User: Which surface of the target, a YaeQ family protein, does this 65-residue minibinder cover?

Target sequence: MAEKATIYKANIQLADMDRQVYGDYSLTIALHPSETHERMLVRILAFCYCAAENLVFTRGLSSVDEPDLWRKHDDGRILEWIEVGQPSVERLKKASSQAESVKVFAYGRGLDIWWKNNISAIASLPKVQVQCFGTGELQAACAGVEKTMNLSVSITENMVYLSTAEGNTYTLGLREMRDL

Starting binder: MSEELERMSPEELRAALRHARGPEAYAIGKALDRRLGRPRRFPKIHVYALPGMSEEEFFRFVARQ

Predicted complex (target, then binder):
């Protein structure tokens, strides 16, 4: 029996004080049948952290040949390739060969083991930057996930402040894995 | 909010932004951009989960999956 993706909508007011990006985004996002709310939230936060002209969500889990998000130059060159989760080294090597920059927003169970097992190979890929969210903060923020979200996202000093229309607030730290 | 923000100097806006979060930070940041003459930074973005697919095609795809 084929499982169906579900549609989520997120209206975001972004205030990224580290990059001085202040924007209003209307996102329509498919939650893949195998995807958790936690993973979808990380995709949304990655969008906010990387927000720039031409940044789009891709087929993600529906296509082995596409990242979770990418940003392309008008001539088709891939400027940023964005992965969410714990991608394999083989996948990161492919991304490095195709894009000018690769970013990983890592999270989830086994993150320390994944990093330990892959740190040497990733170090040989200079285009790859790995950042992570903490499990407890991310799980707490999932309480704000619903079919239609109206979110205010503030970013300063690598802290992400997420507020819902109901007034609930969540704070998430985004940390460089190399600095751990 | 926008009337008060229009009266504030850039220095006042920067000070207010240090402690602002959420909708307030967004509003202050946009006011500061206007005062500093920075390029507009608020494109209306319709972000499709599957590039190259219209919104209608996307919904049909999701409904089929």
């Amino acid at each position: 029996m084929a499982e169906k993706a579900t549609i989520y909508k997120a209206n975001i007011q972004l205030a990224d004080m580290d990059r001085q990006v202040y924007g209003d985004y209307s996102l329509t996002i498919a939650l893949h049948p195998s995807e958790t709310h936690e993973r979808m939230l990380v995709r949304i936060l990655a969008f906010c952290y990387c927000a720039a002209e031409n940044l789009v969500f891709t087929r993600g889990l529906s296509s082995v040949d596409e990242p979770d998000l990418w940003r392309k130059h008008d001539d088709g060159r891939i400027l940023e390739w964005i992965e969410v989760g714990q991608p394999s080294v083989e996948r990161l090597k492919k991304a490095s060969s195709q894009a000018e920059s690769v970013k990983v927003f890592a999270y989830g169970r086994g993150l320390d083991i994944w990093w330990k097992n892959n740190i040497s190979a990733i170090a040989s890929l200079p285009k790859v930057q790995v950042q992570c969210f903490g499990t407890g903060e991310l799980q707490a923020a999932c309480a704000g996930v619903e079919k239609t979200m109206n979110l205010s996202v503030s970013i300063t000093e690598n802290m992400v402040y997420l507020s819902t229309a109901e007034g609930n607030t969540y704070t998430l730290g985004l940390r460089e894995m190399r600095d751990l | 909010m926008s009337e008060e923000l229009e009266r504030m100097s850039p220095e006042e806006l920067r000070a207010a932004l240090r402690h602002a979060r959420g909708p307030e930070a967004y509003a202050i940041g946009k006011a500061l951009d206007r005062r500093l003459g920075r390029p507009r930074r608020f494109p209306k973005i319709h972000v499709y989960a599957l590039p190259g697919m219209s919104e209608e095609e996307f919904f049909r795809f999701v409904a089929r999956q």

Reply: The site is mostly beta strands and their neighbouring loops, although the starting binder has no reliable placement there. The structures and binding effects described here, however plausible, are computed rather than measured. Each trial changes the best binder so far, called the template.

User: If the binder carried p.Pro43Arg and p.Ile45Val, in its strand where there are no settled contacts yet, would binding get stronger?

Reply: Yes, it is predicted to strengthen, and both changes enter the template. Arg43 forms backbone hydrogen bonds with target Asp24 and Ser26, and Val45 with target Ser26, as neighbouring strands do in a sheet. Arg43 also lies against target Tyr25 and Glu53 and bonds to the backbone of target Glu53 and Leu55. Replacing proline frees a backbone NH, which probably helps pairing, but neither change is tested alone.

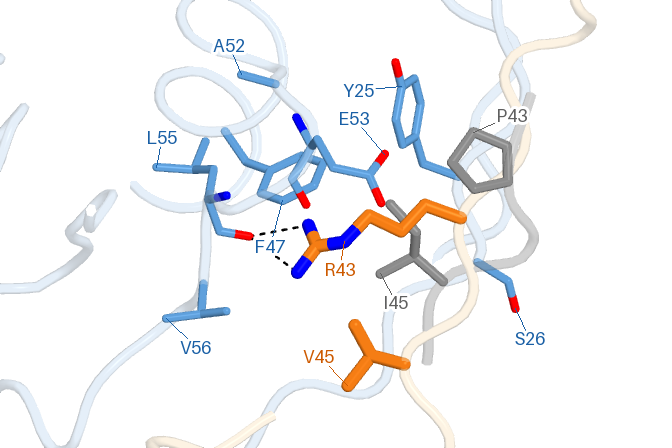
Changes p.Pro43Arg and p.Ile45Val near target Tyr25, Ser26 and Glu53, with the old binder overlaid on the new pose, old side chains gray, new ones orange and target residues blue. Dashes in these pictures mark polar contacts in a single prediction; a bond that most other predictions lack is treated as absent in the text.

User: Binder Val47 grazes target Thr28, and binder Phe61 has no stable contact. Is p.Val47Ala with p.Phe61Leu an improvement or a regression?

Reply: A predicted improvement, so both stay. Ala47 pairs its backbone with target Thr28 and Ala30 and nestles against target Ile29 and Phe57, while Leu61, in the fourth helix, meets target Ile7. The smaller alanine may let the strand settle closer, though the leucine could also contribute.

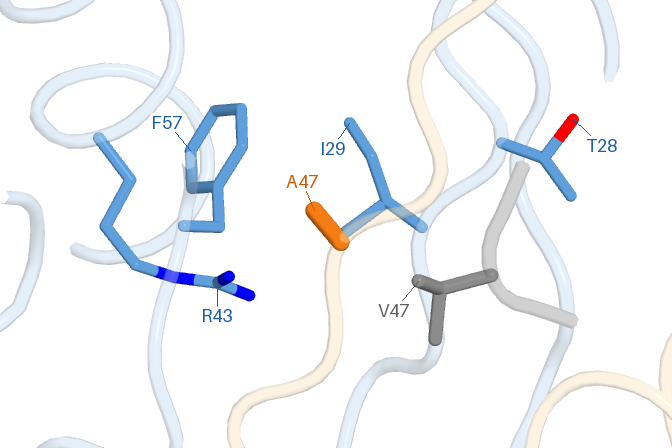
Change p.Val47Ala near target Thr28, Ile29 and Phe57, with the old binder overlaid on the new pose.

User: In the binder's helices, Leu17 rests on target Met17 and Tyr22, and Asp33 skims target Gln20 and Tyr22. Do p.Leu17Phe and p.Asp33Thr improve or worsen binding?

Reply: They worsen predicted binding, so the template stands. Phe17 keeps target Met17 but trades target Tyr22 for Ala15, Ser154 and Thr156, while Thr33 hardly reaches that tyrosine. The binder shifts, perhaps to accommodate the ring.

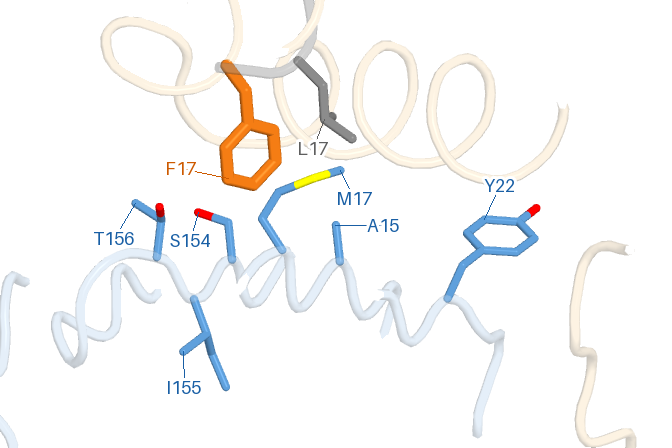
Change p.Leu17Phe beside target Ala15, Met17 and Tyr22.

User: What's the outcome of p.Ala47Lys with p.Gln65Phe? Binder Ala47 pairs with the target strand, and the terminal Gln65 touches target Ile7.

Reply: A large predicted reduction. The binder moves, leaving Lys47 only brushing target Val56 and Phe65 brushing target Ile7. Lysine is probably too long and polar for alanine's snug, hydrophobic spot.

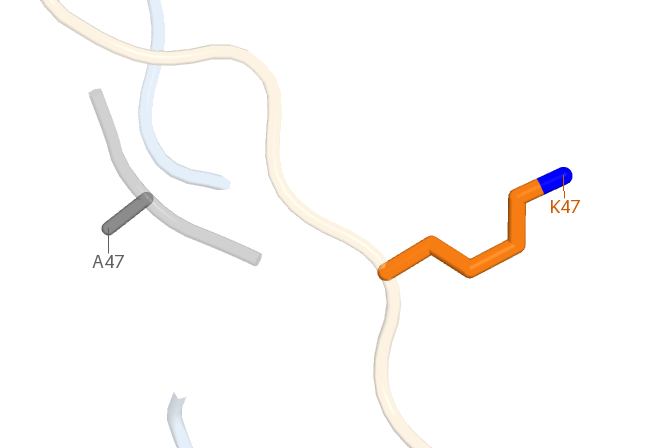
Change p.Ala47Lys, with the old binder overlaid on the new pose and no target residue near enough to draw.

User: Phe42, in the binder's strand, lies against target Asp24. Would p.Phe42Ile strengthen binding?

Reply: No, it is predicted to weaken greatly, and no dependable pose remains. Since this change comes alone, hydrophobicity seems insufficient here, and the flat ring may matter.

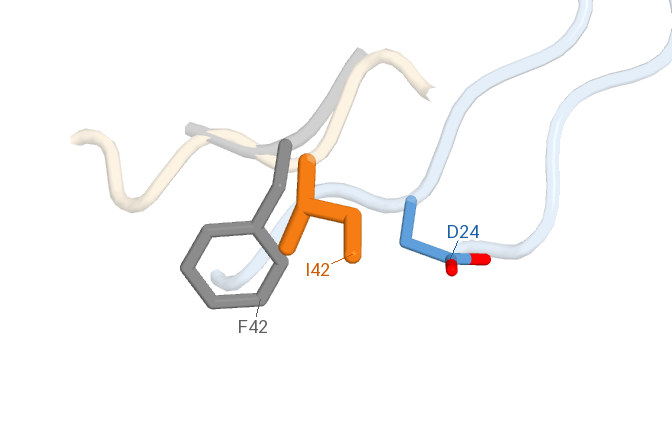
Change p.Phe42Ile beside target Asp24.

User: In the binder's loops, Arg21 contacts target Tyr161, and Pro51 contacts target His32 and Ser62. Are p.Arg21Leu and p.Pro51Ser an improvement or a regression?

Reply: An improvement in the predictions, and both join the template. Leu21 keeps the tyrosine contact, Ser51 hydrogen-bonds to the backbone of target Ala30, and binder Ala49 gains target Thr58. Leucine may suit the aromatic surface, or serine may let the loop relax.

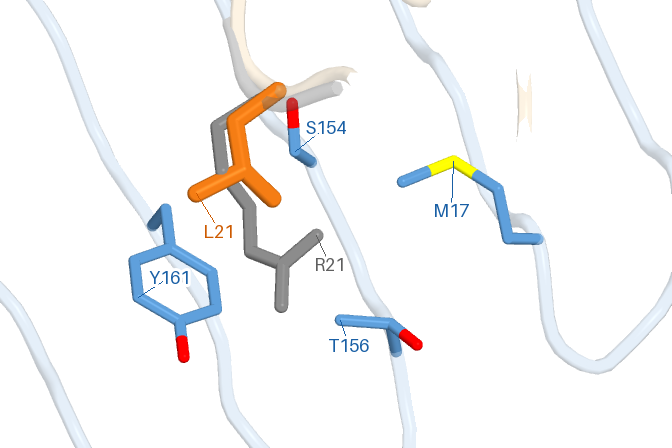
Change p.Arg21Leu near target Met17, Thr156 and Tyr161.

User: Binder Pro23, in the third helix, sits on target Ser152, and binder Leu61 on target Ile7. Do p.Pro23His and p.Leu61Trp improve or worsen binding?

Reply: They sharply worsen modelled binding. His23 hydrogen-bonds to target Gln13 and, through its backbone, target Ser152, but Trp61 finds no lasting partner and binder Ala49 loses its packing. Tryptophan may be too bulky, although losing proline could also hurt.

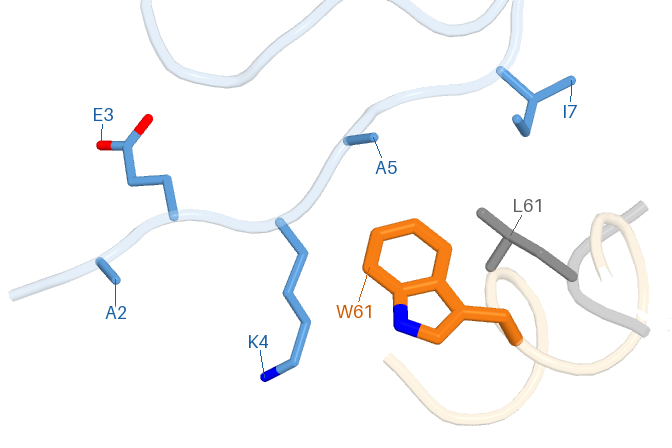
Change p.Leu61Trp near target Lys4, Ala5 and Ile7.

User: Binder Arg43 now bonds to the backbone of target Ala52, Glu53 and Leu55, while binder Arg64 has no regular partner. What comes of p.Arg43Lys with p.Arg64His?

Reply: A large drop in predicted binding. Lys43 preserves the strand pairing but loses the bond to target Ala52 and the packing against target Glu53, and His64 stays unengaged. Arginine's branched tip can probably bridge more carbonyls than lysine's single amine.

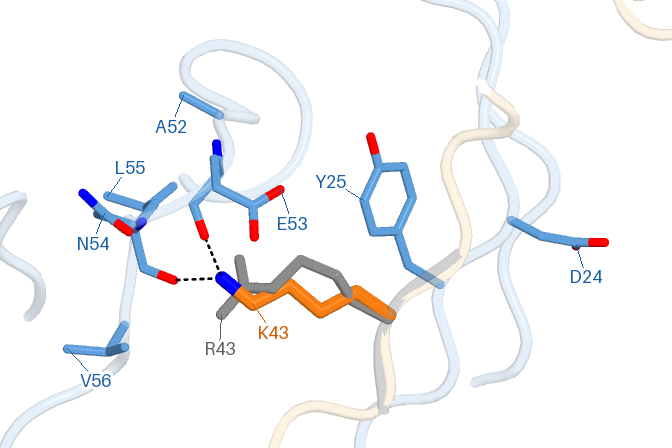
Change p.Arg43Lys near target Tyr25, Ala52, Glu53 and Leu55.

User: Would binding strengthen with p.Phe42His and p.Arg60Tyr? The phenylalanine covers target Asp24, and the arginine makes no consistent contact.

Reply: No, it is expected to stay about the same, so the template is unchanged. His42 rests on target Asp24 and adds a hydrogen bond to it, while Tyr60 remains free. This fits a preference for an aromatic ring at binder position 42.

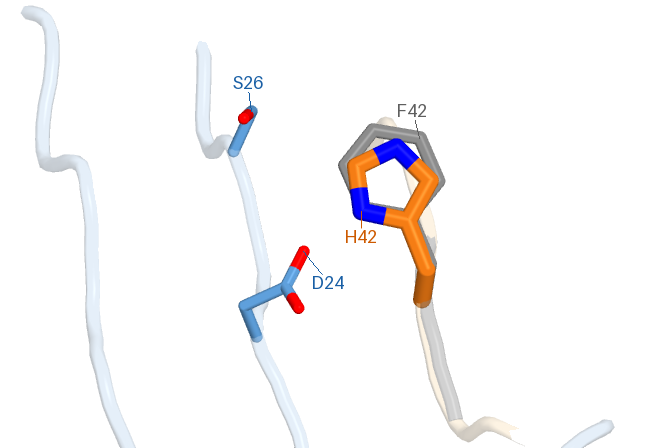
Change p.Phe42His beside target Asp24 and Ser26.

User: Is p.Pro23Ile with p.Ala47Gly an improvement or a regression? The proline touches target Ser152, and the alanine pairs with target Thr28 and Ala30.

Reply: A predicted regression. Ile23 makes a backbone bond to target Ser152, while Gly47 pairs with target Ser26 and Thr28, a slip of two residues. Alanine's methyl group may help hold the strand in register.

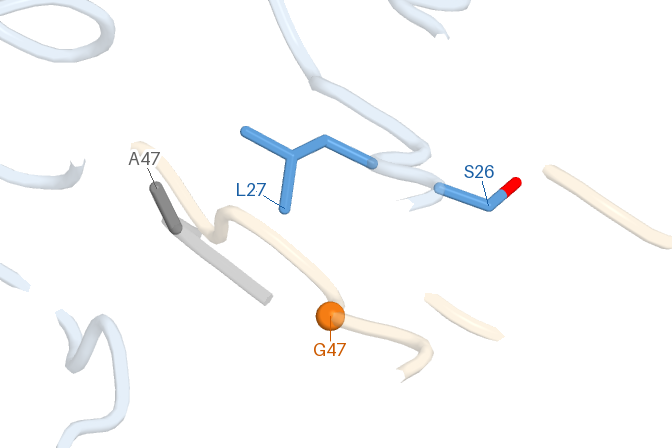
Change p.Ala47Gly near target Ser26 and Leu27, with the old binder overlaid on the new pose.

User: Leu50, in a binder loop, touches target His32, Gly60 and Leu61, and its backbone bonds to target Ser62. Does p.Leu50Ala improve or worsen binding?

Reply: It improves computed binding and is carried forward. Ala50 retains only the backbone bond, while binder Met53 gains target Ala30. Less bulk may let the loop seat better, despite the lost packing.

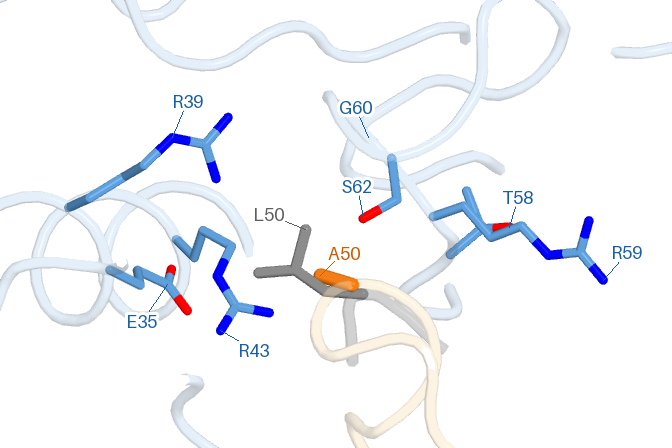
Change p.Leu50Ala near target Arg59, Gly60 and Ser62.

User: Binder Leu21 meets target Tyr161. Binder Arg41, in the strand, leans on target Val21 and pairs with target Asp24. What's the outcome of p.Leu21Arg with p.Arg41Pro?

Reply: A steep predicted reduction. Arg21 still meets the tyrosine, but Pro41 scarcely reaches target Asp24. Earlier templates tolerate Arg21, so the likelier cause is proline, which lacks both arginine's reach and a backbone NH.

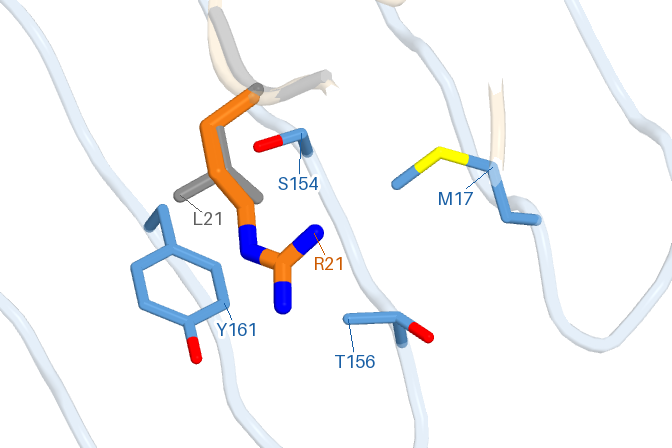
Change p.Leu21Arg near target Met17, Thr156 and Tyr161.

User: Binder Phe42 lies on target Asp24, and binder His46 grazes target Thr28. Would p.Phe42Arg and p.His46Lys strengthen binding?

Reply: No, it is predicted to weaken instead. Arg42 makes little contact with the aspartate despite their opposite charges, and Lys46 only skims target Thr28 and Phe57. Losing the ring is again a plausible cause.

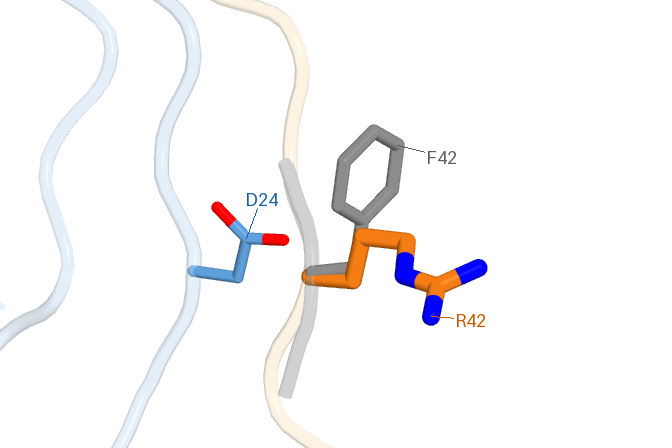
Change p.Phe42Arg beside target Asp24.

User: Are p.Asp33Leu and p.Arg41Pro an improvement or a regression? The aspartate brushes target Tyr22, and the arginine holds target Val21 and Asp24.

Reply: A major predicted regression. Leu33 settles against target Tyr22, and Pro41 keeps a backbone bond with target Asp24 but exchanges target Val21 for Gly23 and Tyr25. Binder Lys30 also loses its salt bridge to target Asp24. These losses seem to outweigh the new packing.

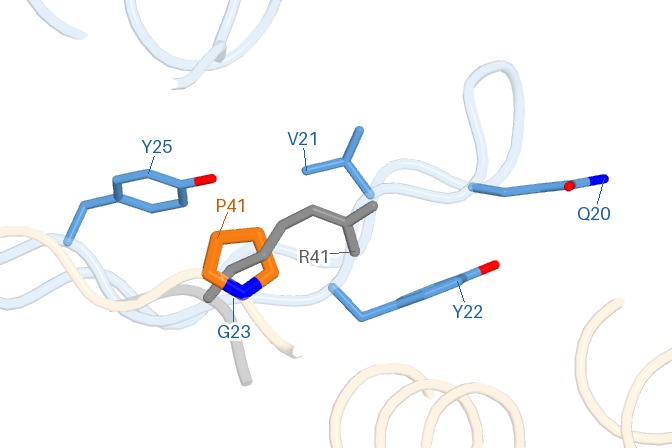
Change p.Arg41Pro near target Val21, Gly23 and Tyr25.

User: Does p.Arg41Glu with p.Gln65Leu improve or worsen binding? The arginine has those same contacts, and the glutamine now has no steady partner.

Reply: It greatly worsens predicted binding. Leu65 reaches target Ile7, but Glu41 disengages and binder Arg43 loses its pairing with target Asp24. A negative charge near that aspartate may loosen this end of the strand.

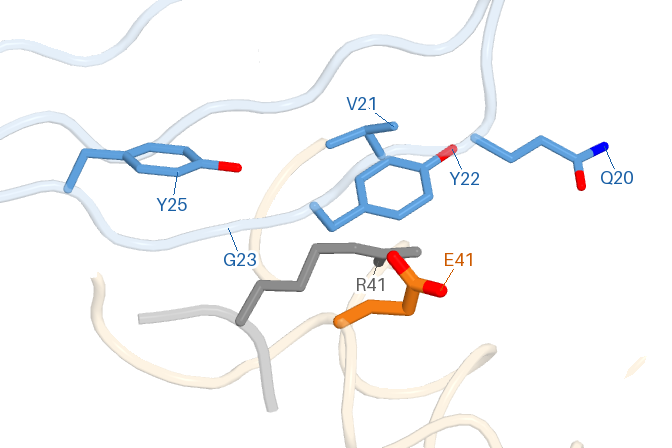
Change p.Arg41Glu near target Gln20, Val21 and Tyr22.

User: Binder Tyr26, in the third helix, touches target Gln13 and Gly23 and hydrogen-bonds to target Asp24. Binder Arg43 links the target's strand and loop. What comes of p.Tyr26Glu with p.Arg43Tyr?

Reply: A large computed reduction, with no trustworthy pose from which to read contacts. Glutamate might repel target Asp24, and tyrosine cannot reproduce arginine's hydrogen bonds, but their effects cannot be separated.

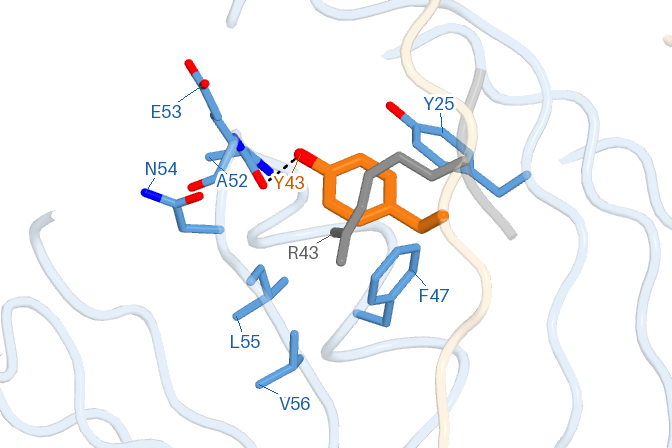
Change p.Arg43Tyr near target Tyr25, Glu53 and Leu55.

User: Starting from those same contacts, would p.Tyr26Leu and p.Arg43Lys strengthen binding?

Reply: No, it is expected to become much weaker. Leu26 touches target Gln13, Tyr22 and Gly23 but has no hydroxyl for target Asp24. Of arginine's three bonds to the loop, Lys43 keeps only that to target Leu55. Missing hydrogen bonds at either position could explain this.

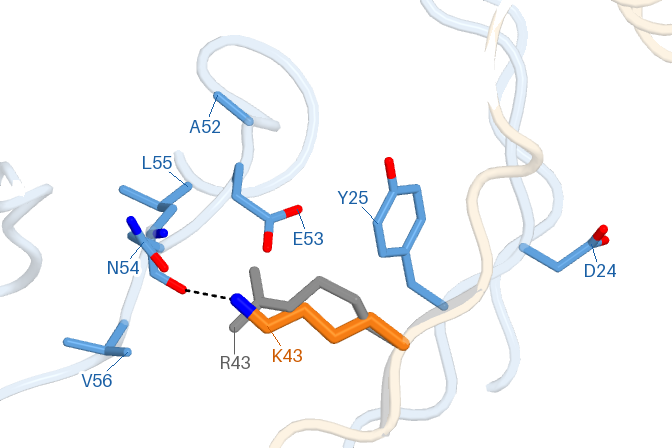
Change p.Arg43Lys beside target Ala52, Glu53 and Leu55.

User: Is p.Pro23Leu with p.Arg41Ala an improvement or a regression? The old residues rest on target Ser152 and Val21, respectively.

Reply: A large predicted regression. Leu23 contacts target Gln13 and Ser152, while Ala41 still pairs with target Asp24 but loses target Val21. Backbone pairing alone may be insufficient here, although Arg41 is never changed by itself.

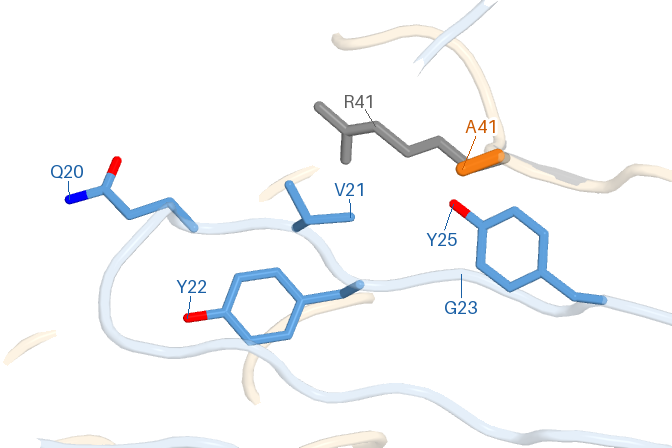
Change p.Arg41Ala near target Val21, Tyr22 and Gly23.

User: Which design is best overall?

Reply: The template carrying p.Arg21Leu, p.Pro43Arg, p.Ile45Val, p.Val47Ala, p.Leu50Ala, p.Pro51Ser and p.Phe61Leu. It has a confidently modelled interface and is predicted to bind far better than the start.

Its sequence: MSEELERMSPEELRAALRHALGPEAYAIGKALDRRLGRPRRFRKVHAYAASGMSEEEFFRLVARQ

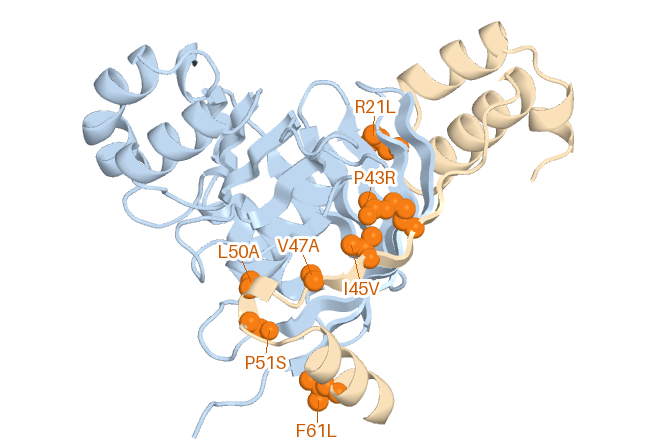
The whole final complex, with the target pale blue, the binder pale orange and side chains that differ from the start as orange spheres.

User: What does this target want from a binder?

Reply: The predictions favor a strand whose positions 41, 43, 45 and 47 pair with the target backbone from Asp24 to Ala30. Along it, they favor arginine at 41 against target Val21, an aromatic ring at 42, and arginine at 43 to grip the target loop around Glu53. Valine at 45 fits against target Leu27, Phe47 and Phe57, and alanine suits both 47 and loop position 50.

Around the strand, the favored binder places Leu17 on target Met17, Leu21 on target Tyr161 and Pro23 on target Ser152. Its Tyr26 and Lys30 give target Asp24 polar partners, while its hydrophobic Phe58, Leu61 and Val62 cover target Ile7.

The predictions disfavor isoleucine at binder position 42. Less certainly, because the changes come in pairs, they also disfavor replacing the binder's Pro23, Tyr26, Arg41 or Arg43, putting arginine at 42, lysine or glycine at 47, or bulky rings at 17 and 61.